# Recognizing a helix and strand surface on prefoldin subunit 4

A lone tyrosine is the only aromatic residue in this site on prefoldin subunit 4 from core chlorophytes. It lies on a largely nonpolar strand, beside a helix that mixes acidic side chains with alanine, valine and leucine.

Target sequence: MATSVDVKLEDQQKINHFSRLNTRVHELEAQLAAKRSDAEDLEEAGNEVMLLDDETAPYVVGECLVHLPREQVEERLHTALDDTQAAIKGLEGDIRSVKAQMAELKTVLYAKFGNSINLEE

Starting minibinder, 70 residues: SKTLKQKFDEMNEEELEEFVEKLLEEKFGKDSKEFKKLFKFFKKLIKGYMEGNETAARKLRVYVVVLQLQ

Predicted starting complex, target first:
Amino acid sequence: MATSVDVKLEDQQKINHFSRLNTRVHELEAQLAAKRSDAEDLEEAGNEVMLLDDETAPYVVGECLVHLPREQVEERLHTALDDTQAAIKGLEGDIRSVKAQMAELKTVLYAKFGNSINLEE
Amino acid sequence: SKTLKQKFDEMNEEELEEFVEKLLEEKFGKDSKEFKKLFKFFKKLIKGYMEGNETAARKLRVYVVVLQLQ
Repeated sequence: MATSVDVKLEDQQKINHFSRLNTRVHELEAQLAAKRSDAEDLEEAGNEVMLLDDETAPYVVGECLVHLPREQVEERLHTALDDTQAAIKGLEGDIRSVKAQMAELKTVLYAKFGNSINLEE
Repeated sequence: SKTLKQKFDEMNEEELEEFVEKLLEEKFGKDSKEFKKLFKFFKKLIKGYMEGNETAARKLRVYVVVLQLQ
């Protein structure tokens, strides 16, 4: 009587959905790691430019290298850092949302199938 | 994914020159006047970095970030 549980089409669709969400989380986590690395680079560059004695620093504008006031380079780096930090917050939110959907699917699938399935993440 | 500083700590002089060369090529084109001028400038910074010149190391790190984020 309780020796087996039939897998319906809708159950297979949930398993497939969980698998797609898991792939998405790994993609988002890779993007998040890359953005965090960018943020560290920007923060360090901003700190390093403040330690330079030169009044100007090179900056790329279009196809040209121009020398900008050091303060303007600092401002551009700070703006880029702010933008990167905003992207990090967005990615963290996206990951949280996908993980919540995965947890819901996991609960439903394990309640029905128990130890008969293993939803690897 | 490694930070730029971590990547630089793992590179020898030739690897750093190649890394910078690729960045400049992407921004300016291999045959441009800007590429030739900037590559010569960056090679001096890389040499200073390898010799332990802290100012050269700071400039190299800042300028590479500026190039990457354009």

The binder lays its fourth helix across the site, with Val66 and Gln70 against that tyrosine, target Tyr59. Binder Arg58 and Arg61 pair with target Glu48, while the binder's N-terminus meets target Ser37 and Asp41. All structures and changes in binding described here are computed predictions, not measurements. Each design is built on, and compared with, the best so far, called the working design.

## The fourth helix and the C-terminus

Gln70Leu, at the binder's last residue, is expected to enhance affinity. Glutamine rests against target Tyr59 and hydrogen bonds to it, whereas leucine only grazes target Leu65 and Arg76. These local contacts do not explain the gain, although binder Leu4 now also packs against target Asp41. This becomes the working design.

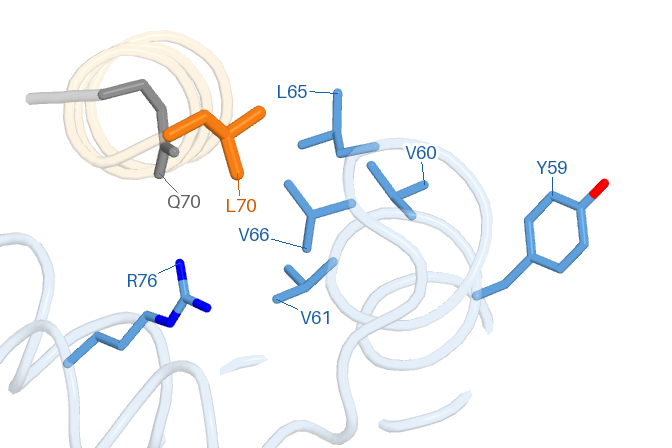
Gln70Leu, with the old side chain in gray, the new in orange and target residues, including Tyr59, Leu65 and Arg76, in blue. These views use one predicted model apiece and draw its polar contacts as dashes; some don't hold up in repeat predictions, and the text doesn't count them.

Val62Ile, in the fourth helix, is expected to reduce affinity. Valine sits against target Ala45 and Glu48. Isoleucine keeps Glu48 but trades Ala45 for Val49 and Leu52, suggesting that one extra carbon changes how the two helices seat together. Valine stays.

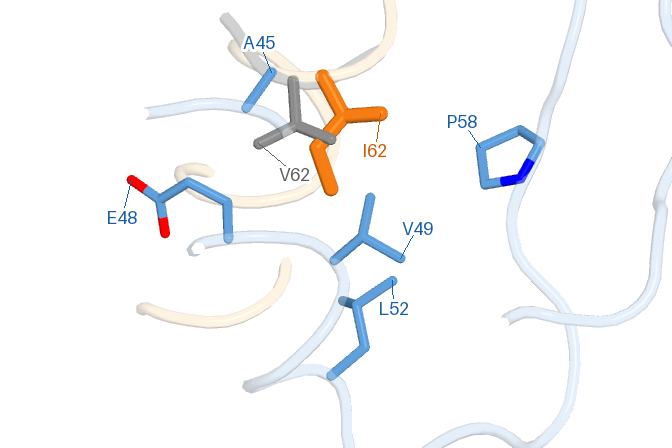
Val62Ile among target Ala45, Glu48, Val49 and Leu52.

Lower affinity is predicted for Leu69Ser, near the end of the same helix. Leucine contacts target Leu42 and Leu77, while the serine design cannot be placed reliably. A short polar side chain probably leaves this nonpolar patch uncovered, and leucine is retained.

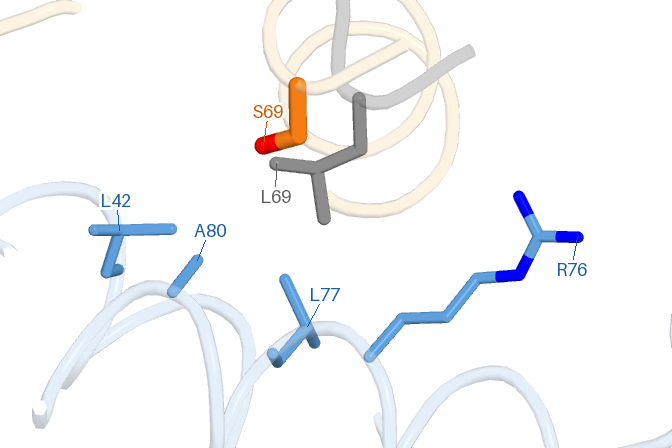
Leu69Ser beside target Leu42, Arg76, Leu77 and Ala80.

Arg58Glu, earlier in the fourth helix, is expected to reduce affinity sharply. Arginine lies against target Glu48 and forms a salt bridge with it. The glutamate design has no dependable bound structure, but replacing an ion pair with two neighboring negative charges is a plausible cause. The substitution is dropped.

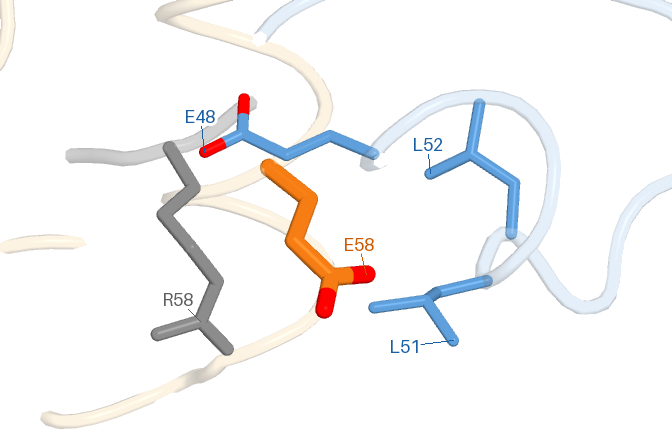
Arg58Glu with target Glu48, Leu51 and Leu52.

## Both ends of the binder

Together, Leu4Lys in the first helix and Tyr63Met in the fourth bring a large predicted loss of affinity. Binder Leu4 packs against target Asp41 and makes a backbone hydrogen bond to it, and binder Tyr63 covers target Val60. Neither replacement can be located with confidence, and the loss cannot be assigned to either alone. Neither is kept.

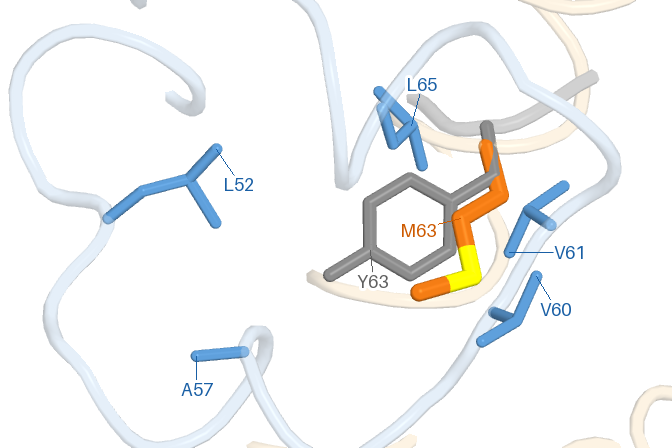
Tyr63Met near target Leu52, Val60, Val61 and Leu65.

In the N-terminal loop, Lys2Glu is expected to reduce affinity. Lysine only brushes target Ser37, and glutamate gains a backbone hydrogen bond there, so direct contacts do not account for the result. Added negative charge may be unwelcome near target Glu40 and Asp41. Lysine remains.

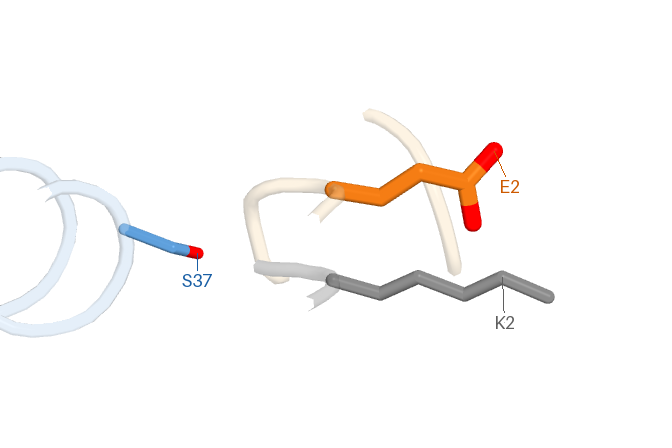
Lys2Glu next to target Ser37.

Combining Arg58His with Leu70Gln is expected to reduce affinity. The design gives up arginine's salt bridge to target Glu48 and leucine's glancing contacts, and the placement of both new residues is uncertain. Histidine, shorter and mostly neutral, is probably a poor partner for glutamate, but the pair also undoes the earlier gain at position 70. The working design keeps Arg58 and Leu70.

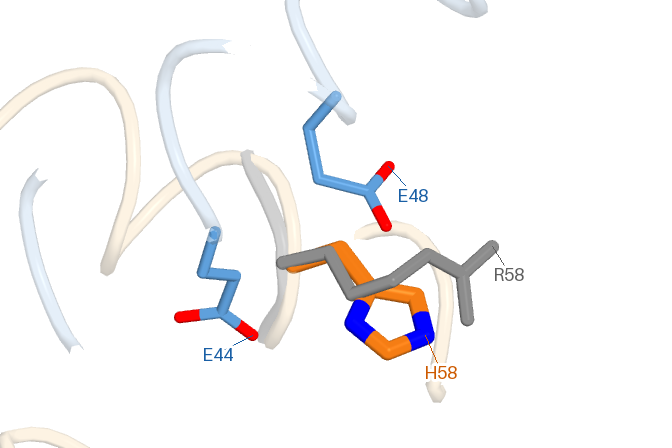
Arg58His with target Glu44 and Glu48, the variant superimposed on the earlier design's pose.

## The third helix and the target strands

Leu38Val, in the binder's third helix, leaves predicted affinity about the same. Leucine touches target Cys64 and Leu65, while the shorter valine reaches only Leu65. The Cys64 contact thus appears dispensable, but the substitution is not adopted.

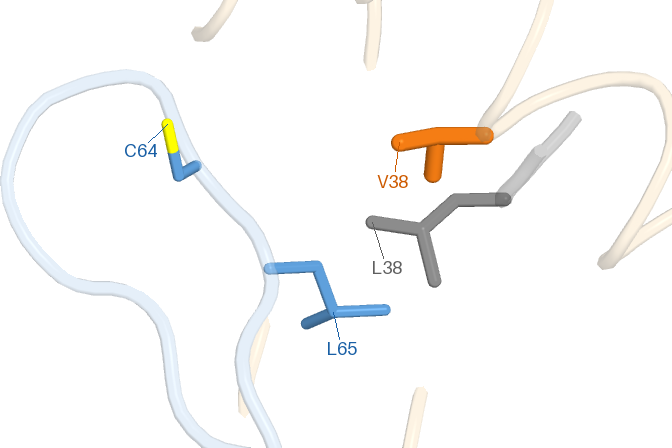
Leu38Val beside target Cys64 and Leu65.

Leu38Ile is expected to make little difference to affinity. Isoleucine also holds target Leu65 and lets go of Cys64, suggesting that any of these three aliphatic shapes serves at this position. Binder Leu38 stays.

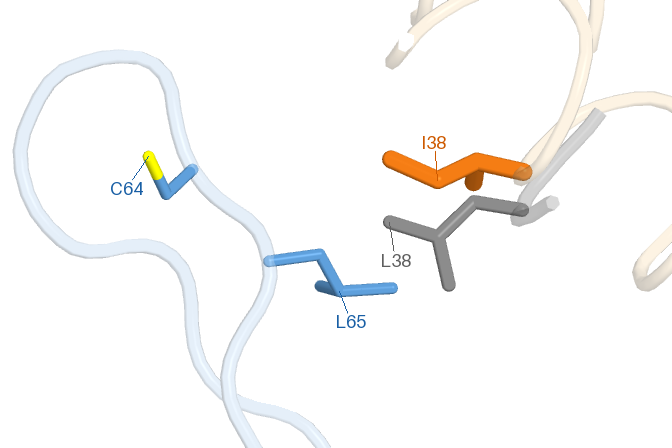
Leu38Ile beside target Cys64 and Leu65.

## The N-terminal loop and the acidic helix

Affinity is expected to fall with Thr3His. Threonine nestles against target Ser37 and Glu40, whereas histidine only skims those residues and Asp41. The binder shifts, and its Leu4 loses both the hydrogen bond and the packing with target Asp41. New contacts from binder Lys27 and Val66 to target Val60 apparently do not compensate, and threonine is kept.

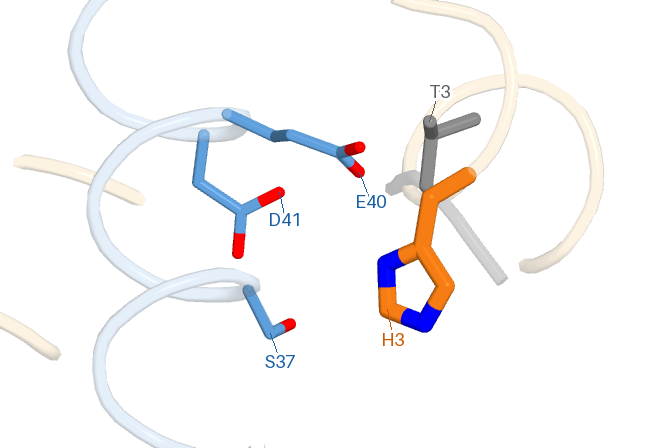
Thr3His with target Ser37, Glu40 and Asp41, the old binder superimposed on the new pose.

Thr3Glu is expected to reduce affinity as well. Glutamate retains only a faint contact with target Ser37, and the binder again moves, parting its Leu4 from target Asp41 while gaining packing near its C-terminus. Since two chemically different replacements cause the same loss, compact threonine may help seat the start of the first helix. The working design is unchanged.

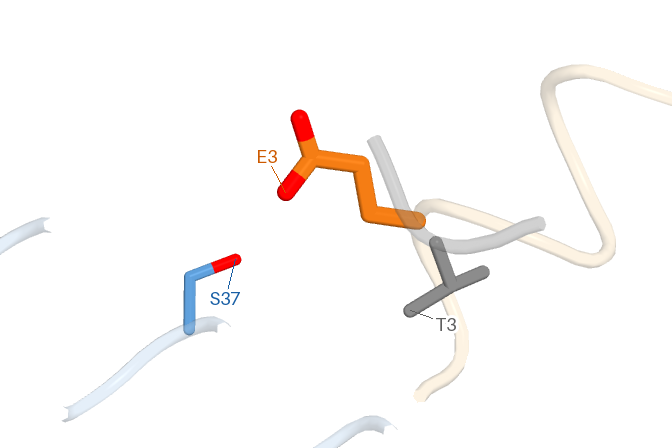
Thr3Glu with target Ser37, the old binder superimposed on the new pose.

## The strand around target Tyr59

Tyr63Glu has no appreciable effect on predicted affinity. Tyrosine's packing against target Val60 gives way to packing and a hydrogen bond with target Tyr59. The binder shifts, adding contacts that include a backbone hydrogen bond between its Leu69 and target Arg76. Gains and losses seem to balance, so the aromatic ring looks replaceable, though this design is not carried forward.

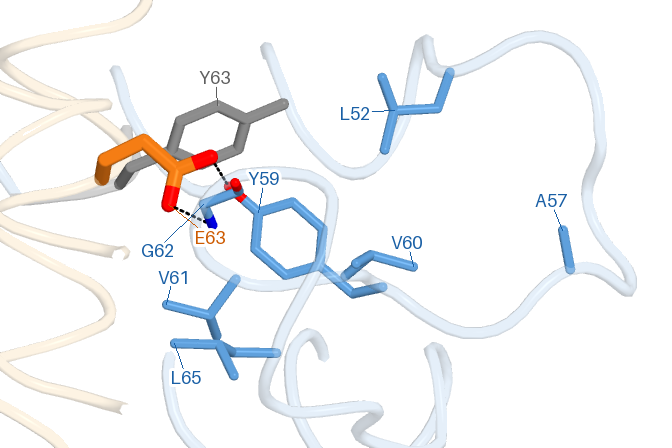
Tyr63Glu among target residues including Tyr59, Val60, Val61 and Gly62.

Tyr63Asn paired with Leu70Gln is expected to enhance affinity. Asparagine packs against target Tyr59 and hydrogen bonds to the backbone of Val60, where tyrosine offered only packing. Glutamine replaces leucine's loose contacts with packing against target Val61 and hydrogen bonds to the backbone of Val60 and Gly62. The binder also repositions, bringing its Phe28 to target Gly62 and its Glu34 to target Glu63.

Amide side chains both donate and accept hydrogen bonds, which may suit them to an exposed strand edge. This design differs from the start only by Tyr63Asn, so asparagine is favored over tyrosine when Gln70 is present, although glutamine's own share is unresolved. Both substitutions enter the working design.

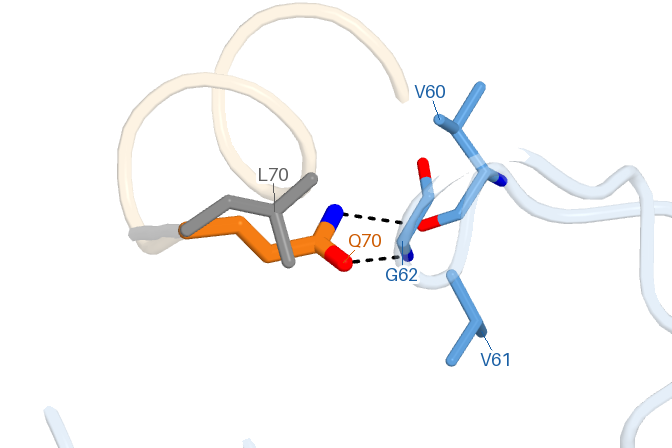
Leu70Gln with target Val60, Val61 and Gly62, the old binder superimposed on the new pose.

## The helix face around target Ala45 and Glu48

Arg58Tyr with Val65Trp, both in the fourth helix, is expected to reduce affinity greatly. Arginine pairs with target Glu48 and lies along Leu51 and Leu52, while valine fits against target Asp41, Leu42 and Ala45. No trustworthy arrangement emerges for the aromatic pair. Lost charge, crowding by tryptophan or both could be responsible, and the design is set aside.

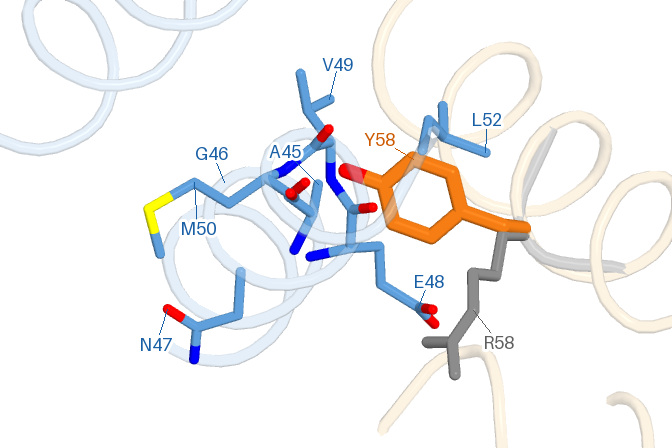
Arg58Tyr near target Ala45, Glu48, Val49 and Leu52, the variant superimposed on the earlier design's pose.

Lys5Arg, in the first helix, raises predicted affinity. Lysine has no persistent partner, but arginine packs against target Glu44 and forms salt bridges with Glu44 and Glu48, while binder Arg58 loses its own bridge to Glu48. The charge is unchanged, so the benefit probably comes from a side chain that settles against the target. Arg5 is carried forward.

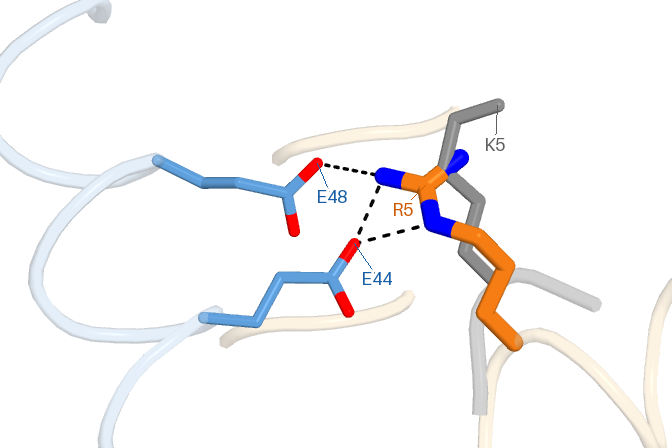
Lys5Arg with target Glu44 and Glu48.

Val62Tyr is expected to reduce affinity. Valine now spans target Ala45, Val49 and Tyr59, whereas tyrosine exchanges the Tyr59 contact for Glu48. The N-terminal contacts rearrange, binder Arg5 loses its bridge to target Glu48, and binder Phe41 leaves target Pro58. As with isoleucine, the larger residue seems to fit this space less well, so valine remains.

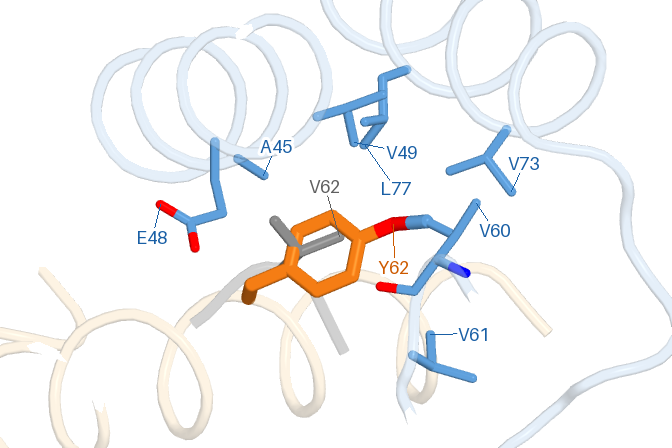
Val62Tyr among target residues including Ala45, Glu48 and Val49.

With Arg5Ile, affinity is expected to hold roughly steady. Isoleucine cannot form arginine's salt bridges but still packs against target Glu44. Binder Arg58 regains its bridge to target Glu48 and binder Thr3 hydrogen bonds to Glu44, though some other contacts lapse. Packing at Glu44, which lysine lacks, may therefore matter more than charge at this position. The working design retains Arg5.

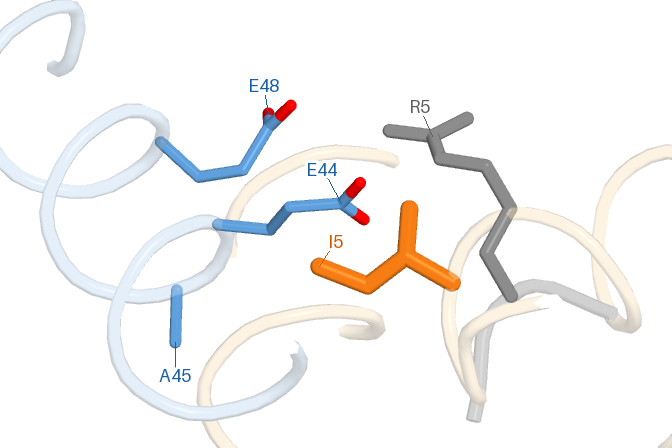
Arg5Ile with target Glu44, Ala45 and Glu48.

## The nonpolar center and the turn between strands

Val66Leu, in the fourth helix, is expected to enhance affinity. In the working design, valine scarcely reaches target Val60, Val73 and Leu77. The longer leucine packs against target Tyr59 and Leu77, plausibly filling a gap between strand and helix. Binder Asn63 and Leu67 also gain packing with target Val60, and binder Arg58 recovers its bridge to target Glu48. Leu66 is adopted.

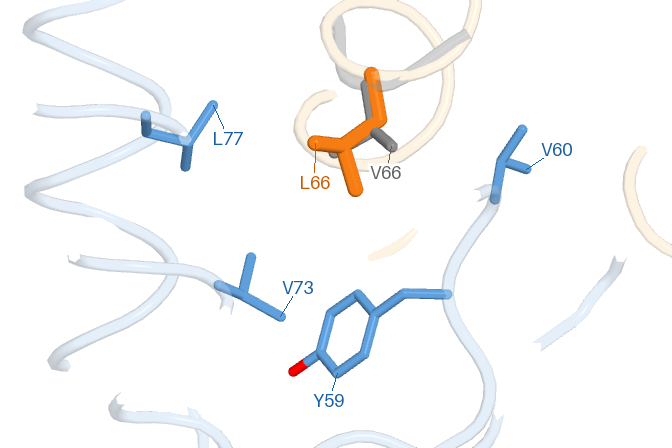
Val66Leu among target Tyr59, Val60, Val73 and Leu77.

Glu34Arg and Phe41Asn, made together in the third helix, leave expected affinity essentially unchanged. Arginine keeps the contact with target Glu63 while removing a close approach of like charges, and asparagine takes phenylalanine's place against target Leu65. Binder Arg61 gains packing with target Glu48. Relieved repulsion might offset a smaller nonpolar surface, or both effects may be minor. Neither substitution is retained.

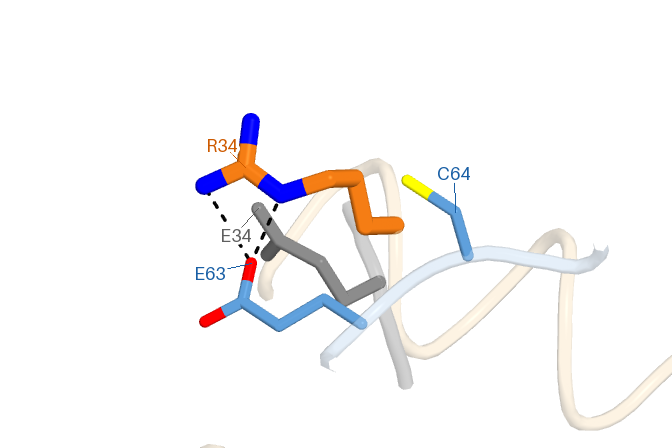
Glu34Arg beside target Glu63 and Cys64.

## The whole interface

The best design carries Lys5Arg, Tyr63Asn and Val66Leu, with position 70 back at its original glutamine. Its predicted affinity is far higher than that of the start, and its interface is modelled with confidence.

Final sequence: SKTLRQKFDEMNEEELEEFVEKLLEEKFGKDSKEFKKLFKFFKKLIKGYMEGNETAARKLRVNVVLLQLQ

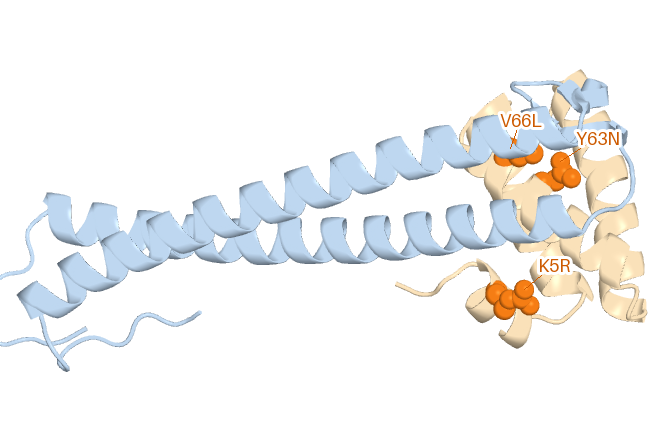
The final complex, with the target in pale blue, the binder in pale orange and side chains that differ from the start as orange spheres.

The predictions favor a binder whose fourth helix carries the interface with closely sized aliphatic side chains: valine at 62, beside Val65 over target Ala45, and leucines at 66 and 69 reaching target Tyr59, Leu77 and Leu42. Alongside these, the amides of binder Asn63 and Gln70 engage the target backbone at Val60 and Gly62. The acidic helix is best met by arginine at binder position 58, threonine at 3 and a residue at 5 that packs against target Glu44, such as arginine or isoleucine. The third helix is more permissive, accepting leucine, valine or isoleucine at 38.

The changes to avoid, on these predictions, are glutamate at binder positions 2, 3 or 58, extra bulk at 3 or 62, and a small polar residue at 69.